The target is a ribosomal protein L7/L12 C-terminal domain-containing protein from Sphingobacteriaceae, possibly a single domain of it.

Target sequence: MKKIRFTGWKKGVNKIEFIQLLHHNAGISLKEAKQIKDRIVDGEIVEINAKKEAAEYIINQSSNCGFQGEMIEE

Starting minibinder sequence: PNFLANLSPEEQQHLFERLLPIFQRLSTRTLRRLLRASRRIAHRQVRSIARTALIIVLDDRRENAREAREAARGGHGRHHQ

Computed backbone of the complex, before any changes:
């Protein structure tokens, strides 16, 4: 399992696409994915866990949605 | 066949993906009416997915409106003498 840290977002982006990305690829409920998006938009730093391959995909695709994510080594 | 049988994870994802673009084309007023009406959906999983999709779209519109107001405020007050 790898950890992804979401550190920011760009105004005017497709937030619904980001919710779908998390739901489909991080194995979390739609409700939880929506809550994660809400926290990021409100200015929180949010961390989630995902398998390595999924985390790489999520980070790449979240950038295309306007959400900044980075993989954290611990 | 059991018409109220639980949906598989794949069926739940498919339902969400079908509902979302439909709801994105509807007016905010219509979406609020659908949210109220969705309480009467008998199938628990269908009700949950439909309501979640409605809330996602409604919240997104509120957020986009807020962002638009912030952008317009930044362009206001161009001239002062």
């Amino acid at each position: 399992m790898k950890k992804i840290r979401f550190t920011g977002w760009k105004k005017g982006v497709n937030k619904i696409e980001f919710i779908q990305l998390l739901h489909h690829n991080a194995g979390i409920s739609l409700k939880e994915a929506k809550q994660i998006k809400d926290r990021i938009v409100d200015g929180e730093i949010v961390e989630i866990n995902a398998k390595k391959e999924a985390a790489e995909y999520i980070i790449n695709q979240s950038s295309n949605c306007g959400f900044q994510g980075e993989m954290i080594e611990e | 066949p059991n018409f109220l049988a639980n949906l598989s994870p794949e069926e739940q994802q498919h339902l969400f993906e079908r509902l979302l673009p439909i709801f994105q084309r509807l007016s905010t007023r219509t979406l609020r009416r659908l949210l109220r009406a969705s309480r009467r959906i008998a199938h628990r999983q269908v009700r949950s997915i439909a309501r979640t999709a409605l809330i996602i779209v409604l919240d997104d519109r509120r957020e986009n409106a807020r962002e638009a107001r912030e952008a317009a405020r930044g362009g206001h007050g161009r001239h002062h003498q």

All structures and effects described here are predictions from a structural model, unverified by experiment.

The first trial evaluates F16L/E63D/E70Q, and the resulting binder is predicted to be looser than the working design, initially the starting sequence. In binder helix 1, L16 keeps the packing on target L30 but loses target Q20. In helix 3, the shorter D63 keeps the salt bridge to target K37 but no longer reaches K15, and neutral Q70 gives up the bridge to target K11. These losses cannot be weighed separately.

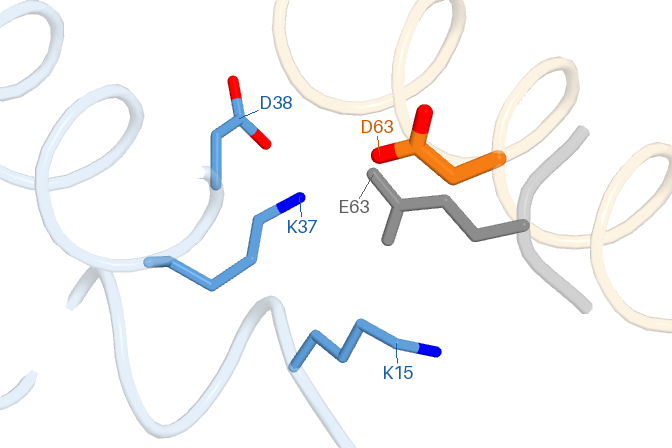
E63D beside target K15, K37 and D38, with the old side chain in gray, the new one in orange and target residues in blue. Each close-up shows one of several predicted models, with close polar atoms joined by dashes; the description keeps to bonds found in a majority of the models.

Per the model, L20P/Q24R/E67Q probably impairs recognition severely. No reliable pose emerges. Binder L20 and Q24 normally pack on target I16, while binder E67 forms a salt bridge with target K15. Proline may disrupt helix 1, and the other substitutions make the binder more positive opposite a lysine-rich surface, but none is tested alone.

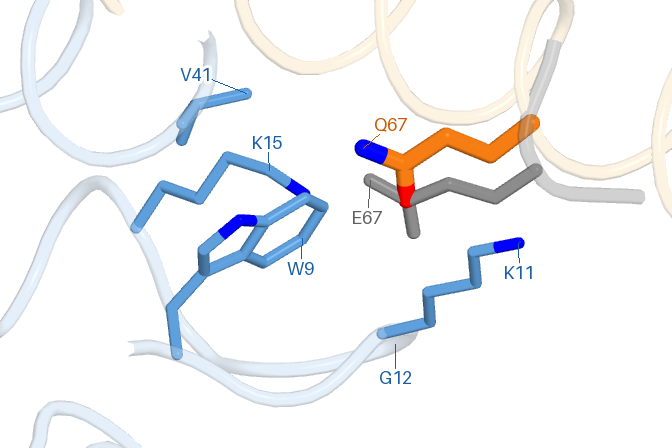
E67Q with target W9, K11, G12, K15 and V41.

Set against the working design, I56V is computed to be worse. Binder I56, in helix 3, packs on target I16, I19 and K34. Valine is one carbon shorter and may underfill this site, although the variant's placement is too uncertain to show it.

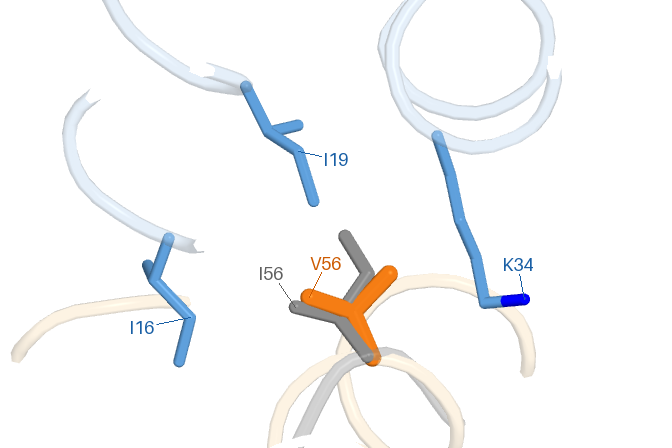
I56V with target I16, I19 and K34.

E17G/I56L/E67Q in the binder is predicted to weaken binding. L56 retains only target K34, losing I16 and I19, and Q67 merely grazes target W9 and V41, with no bond to G12 or K15. Glycine may destabilize helix 1 at position 17, which had no steady contact. The links from binder Q13 to target H23 and binder E70 to target K11 also disappear, so the damage is widespread.

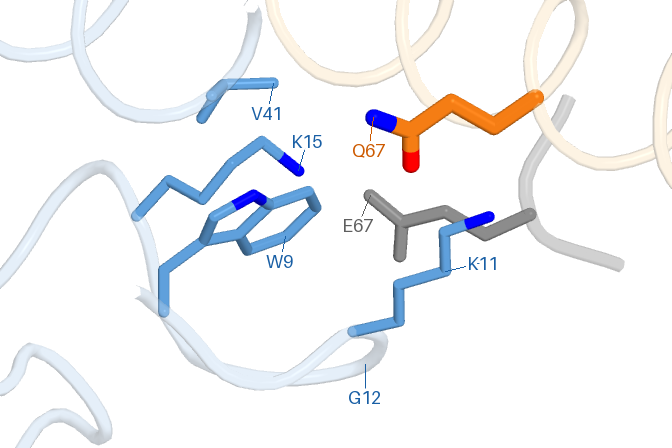
E67Q with target W9, K11, G12, K15 and V41.

D59W makes the binder bind far worse in the prediction. Binder D59 packs on target K34 and forms a salt bridge with it, despite the like charge of target D38 nearby. The variant has no dependable pose; losing the ion pair and forcing a large ring among charged residues could both contribute.

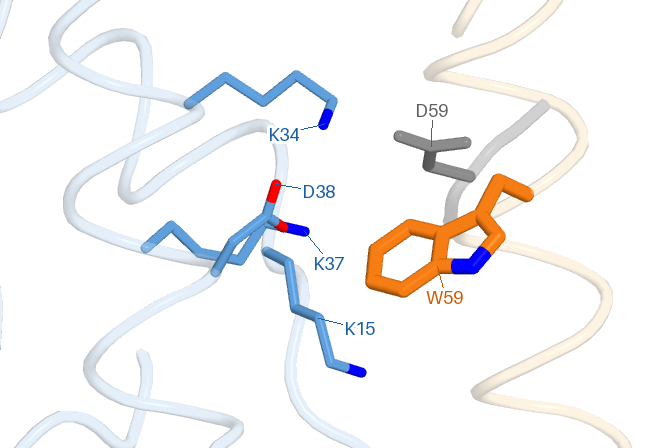
D59W with target K15, K34, K37 and D38.

The predicted effect of T52L on target engagement is a large improvement. In helix 3, threonine packs only on target L30, whereas leucine covers both L30 and K31. A longer, nonpolar side chain plausibly suits this leucine and the hydrocarbon stem of the lysine. Binder E63 also gains packing on target V41, while binder D59 stops packing on K34 and E70 loses its bridge to K11. T52L enters the working design.

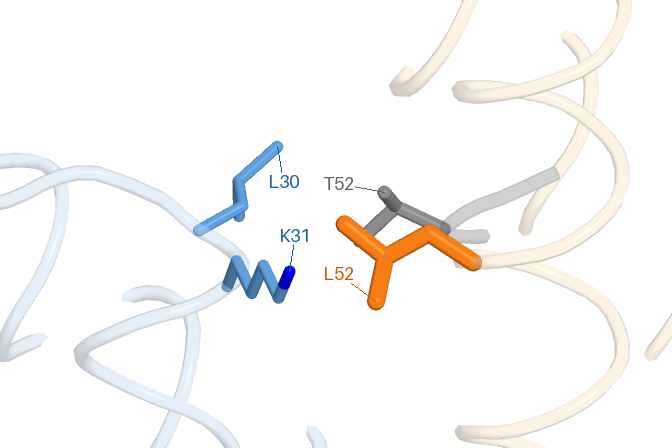
T52L with target L30 and K31.

Next evaluated is V57D/D60E/N64Q, which yields a much looser predicted binder. The model cannot place it reliably. In the working design, binder V57 brushes target I16, D60 packs on I16 and bonds to the backbone and side chain of target K15, and N64 hydrogen-bonds to K15. A charge beside I16, or longer side chains in this close network, could be responsible.

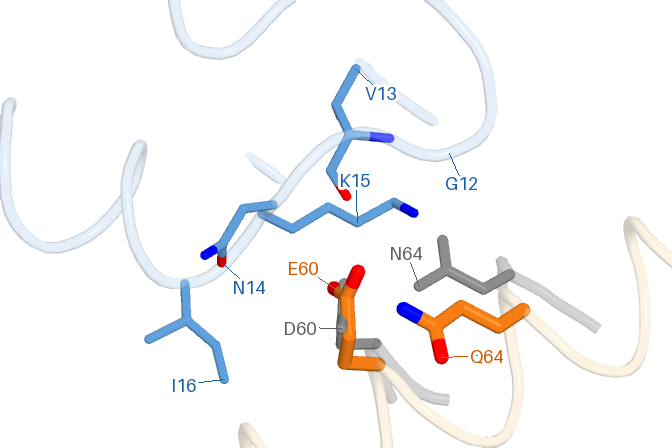
D60E and N64Q with target G12, V13, N14, K15 and I16.

According to the model, E63M probably impairs recognition greatly. Methionine still packs on target K15, but loses the salt bridges to K15 and K37 and the packing on V41. Neither relief from the like charge of target D38 nor a restored bridge between binder E70 and target K11 compensates, suggesting that position 63 needs a polar tip.

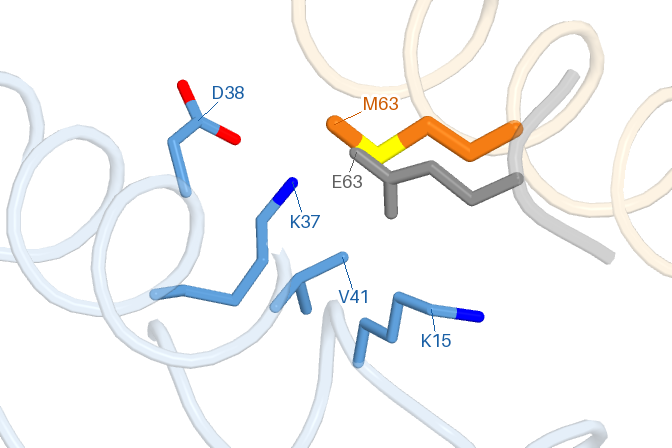
E63M with target K15, K37, D38 and V41.

Relative to the working design, Q13T/E17D/D60N is computed to be better. Binder T13 keeps the hydrogen bond to target H23 and adds packing there, but loses target H24, to which D17 bonds as E17 did. Binder N60 trades the salt bridge with target K15 for a hydrogen bond to N14, retaining the K15 backbone bond and I16 packing. Binder E63 loses its packing on target V41. The gain cannot be assigned to one substitution, and all three are carried forward.

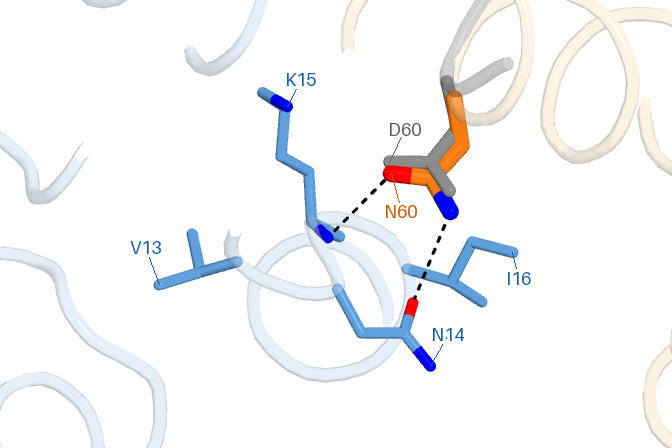
D60N with target V13, N14, K15 and I16.

H80Q in the binder is expected to leave binding essentially as it is. Neither side chain makes steady target contact from this terminal loop, and the working design keeps H80.

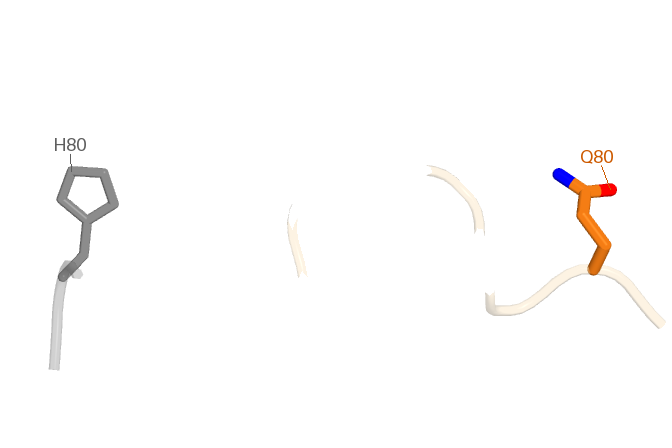
H80Q, with the old binder laid onto the new pose and no target residue near enough to draw.

D59E/N60W/E63D makes predicted binding far worse. No trustworthy pose is found. The substitutions change the reach of the acids paired with target K34 and K37, and replace the small amide bonded to target N14 and K15 with a bulky ring. Crowding at binder position 60 is a plausible cause, but is not isolated.

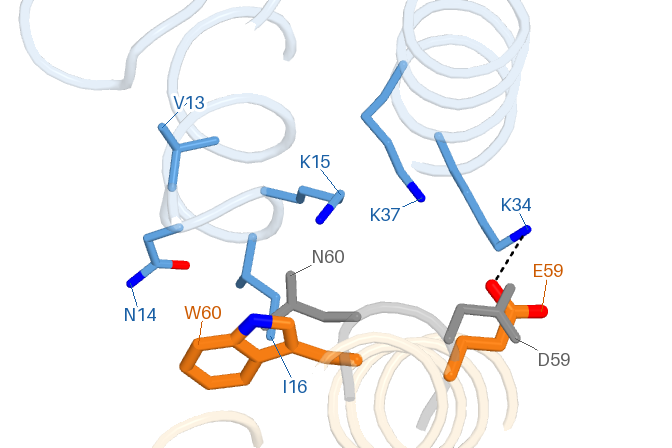
N60W and D59E with target V13, N14, K15, I16, K34 and K37.

With E63A, modelled target engagement is greatly reduced. Alanine scarcely reaches target K15 and cannot bond to K37. Binder N60 also loses its bond to the K15 backbone, and binder N64 its packing on target G12, so residue 63 may help to seat its neighbors.

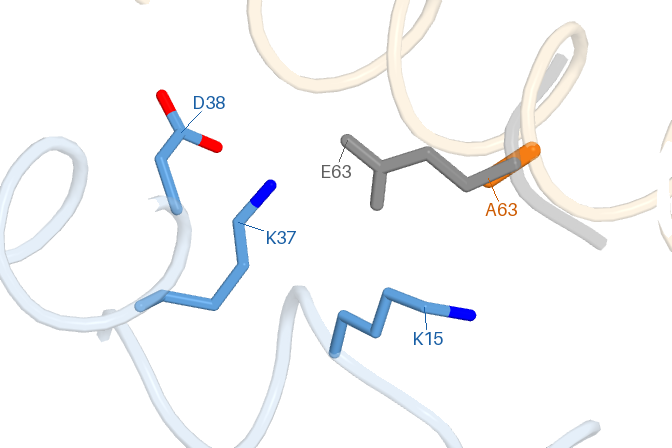
E63A with target K15, K37 and D38.

The binder carrying L20N/I56F/E63Y is predicted to be much looser than the working design. Its position on the target is unresolved. Asparagine makes binder position 20 polar where leucine packed on target I16 and Q20, while aromatic rings replace the fitted I56 and the acid paired with target K37. Any of these could account for the result.

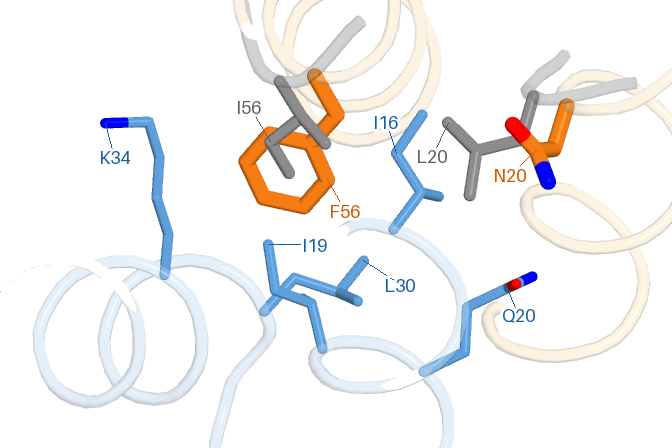
I56F and L20N with target I16, I19, Q20, L30 and K34.

In the model, N60F probably impairs recognition severely. Phenylalanine packs on target N14, K15 and I16, but cannot make the asparagine's hydrogen bonds, and binder N64 loses its hold on target G12 and K15. Binder E70 regains target K11 without offsetting this. Hydrogen bonding appears to matter more here than added nonpolar surface.

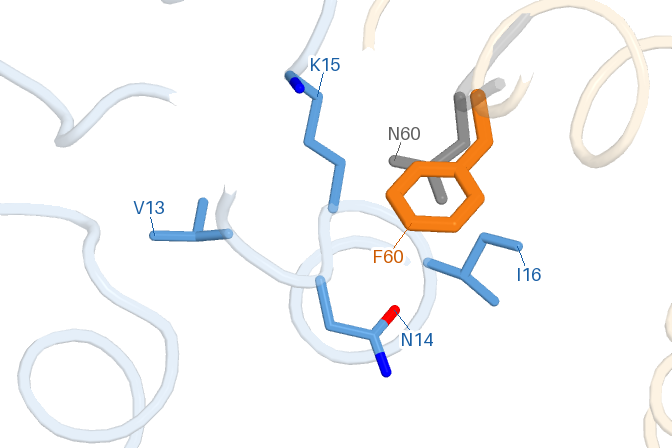
N60F with target V13, N14, K15 and I16.

Compared with the working design, I56W is computed to be far worse. Tryptophan keeps target I19 and K34 and reaches L30, but loses I16. Binder L52 also leaves target L30, and binder T13 loses its bond to target H23, as if the ring pushes the surfaces out of register. Together with the valine result, this suggests a narrow size tolerance.

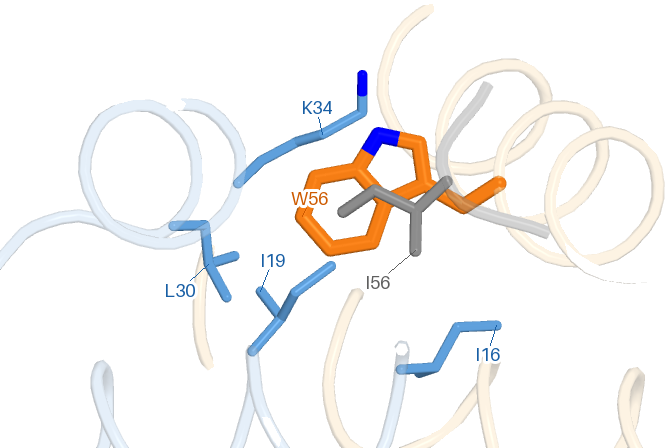
I56W with target I16, I19, L30 and K34.

F16A in the binder is predicted to strengthen binding. Phenylalanine packs on target L30, which alanine hardly touches, but binder I56 now gains packing on L30. Removing bulk from helix 1 may let helix 3 settle more closely. F16A joins the working design.

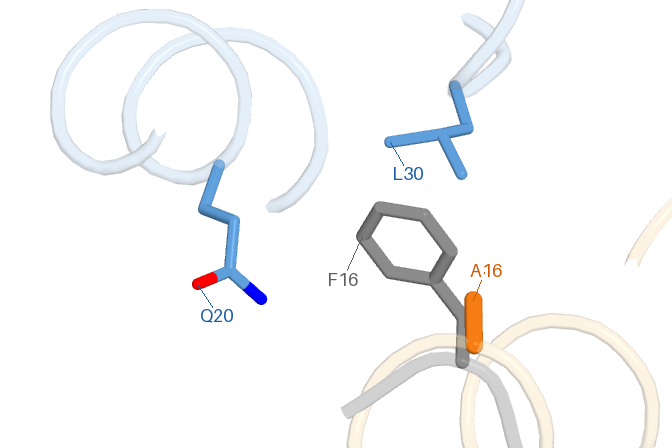
F16A with target Q20 and L30.

A16L makes the binder bind worse, by the model's estimate. Leucine restores direct packing on target L30, but binder D17 loses a hydrogen bond to target Q20. Alanine thus outperforms both larger residues, probably because it leaves room for neighboring contacts.

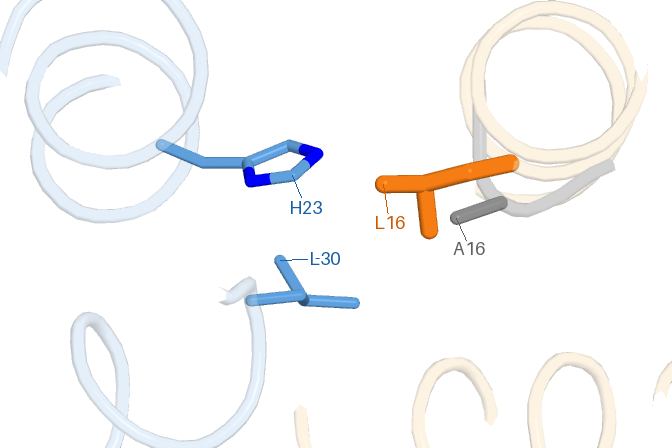
A16L with target H23 and L30.

The computed effect of I55M/E67M/E70D is reduced target engagement. Binder position 55 only skims target K34 with either residue, and position 70 has no steady contact. M67 keeps the packing on target W9 and K11, but loses the G12 backbone bond and K15 salt bridge. That loss is the likeliest cause, though not isolated, and new contacts from binder N60 to target K15 and E63 to V41 do not offset it.

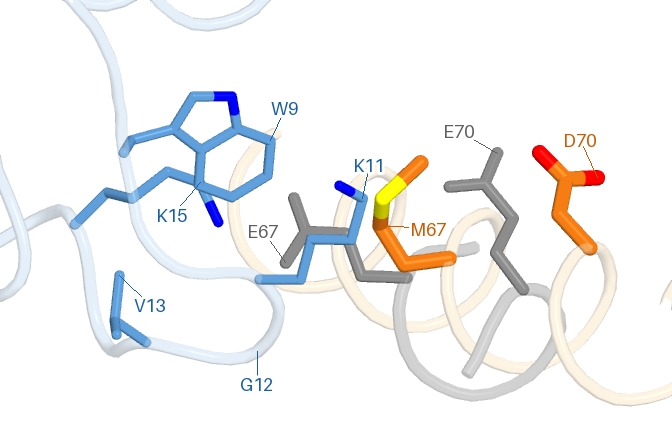
E67M and E70D with target W9, K11, G12, V13 and K15.

When E63N is evaluated, the resulting binder is predicted to be about as tight as the working design. Asparagine loses both salt bridges, but packs on target K15, hydrogen-bonds to K37 and avoids the like charge of D38. Binder D59, N64 and E67 gain contacts with target K34, G12 and W9, respectively. Given the methionine and alanine results, a polar link to K37 seems more important than charge itself. The working design keeps E63.

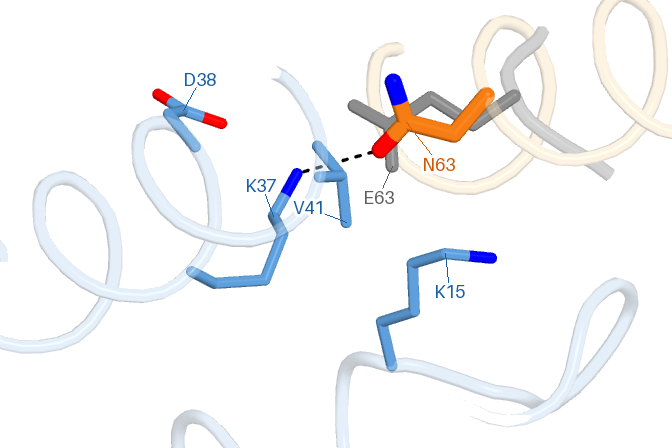
E63N with target K15, K37, D38 and V41.

The best design overall carries Q13T/F16A/E17D/T52L/D60N. It has a confidently modelled interface and is predicted to bind far better than the start.

Final sequence: PNFLANLSPEEQTHLADRLLPIFQRLSTRTLRRLLRASRRIAHRQVRSIARLALIIVLDNRRENAREAREAARGGHGRHHQ

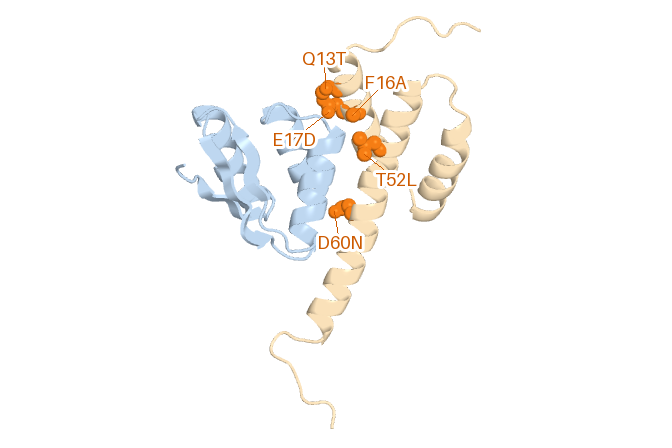
The final complex, with the target in pale blue, the binder in pale orange and side chains that differ from the start as orange spheres.

The predictions favor a binder that covers the target's nonpolar patch at I16, I19 and L30 with closely fitted aliphatic residues. Binder L52 spans target L30 and K31, and binder I56 sits at the center, where neither valine nor tryptophan substitutes. Binder L20, Q24 and V57 complete the packing on target I16. Position 16 does best with the small alanine, while neighboring binder T13 and D17 hydrogen-bond to target H23 and to Q20 and H24, respectively.

Around that patch, the predictions favor polar partners for the target's lysines and exposed backbone. Binder D59 pairs with target K34, N60 and N64 bond to the target's V13–K15 stretch, and E67 links target G12 and K15 while packing on W9 and K11. Binder position 63 needs a polar group that engages target K37 while packing on K15, and glutamate or asparagine serves. The changes to avoid are bulky aromatics at binder positions 56, 59 and 60, larger side chains at 16, and nonpolar replacements at 63 and probably 67.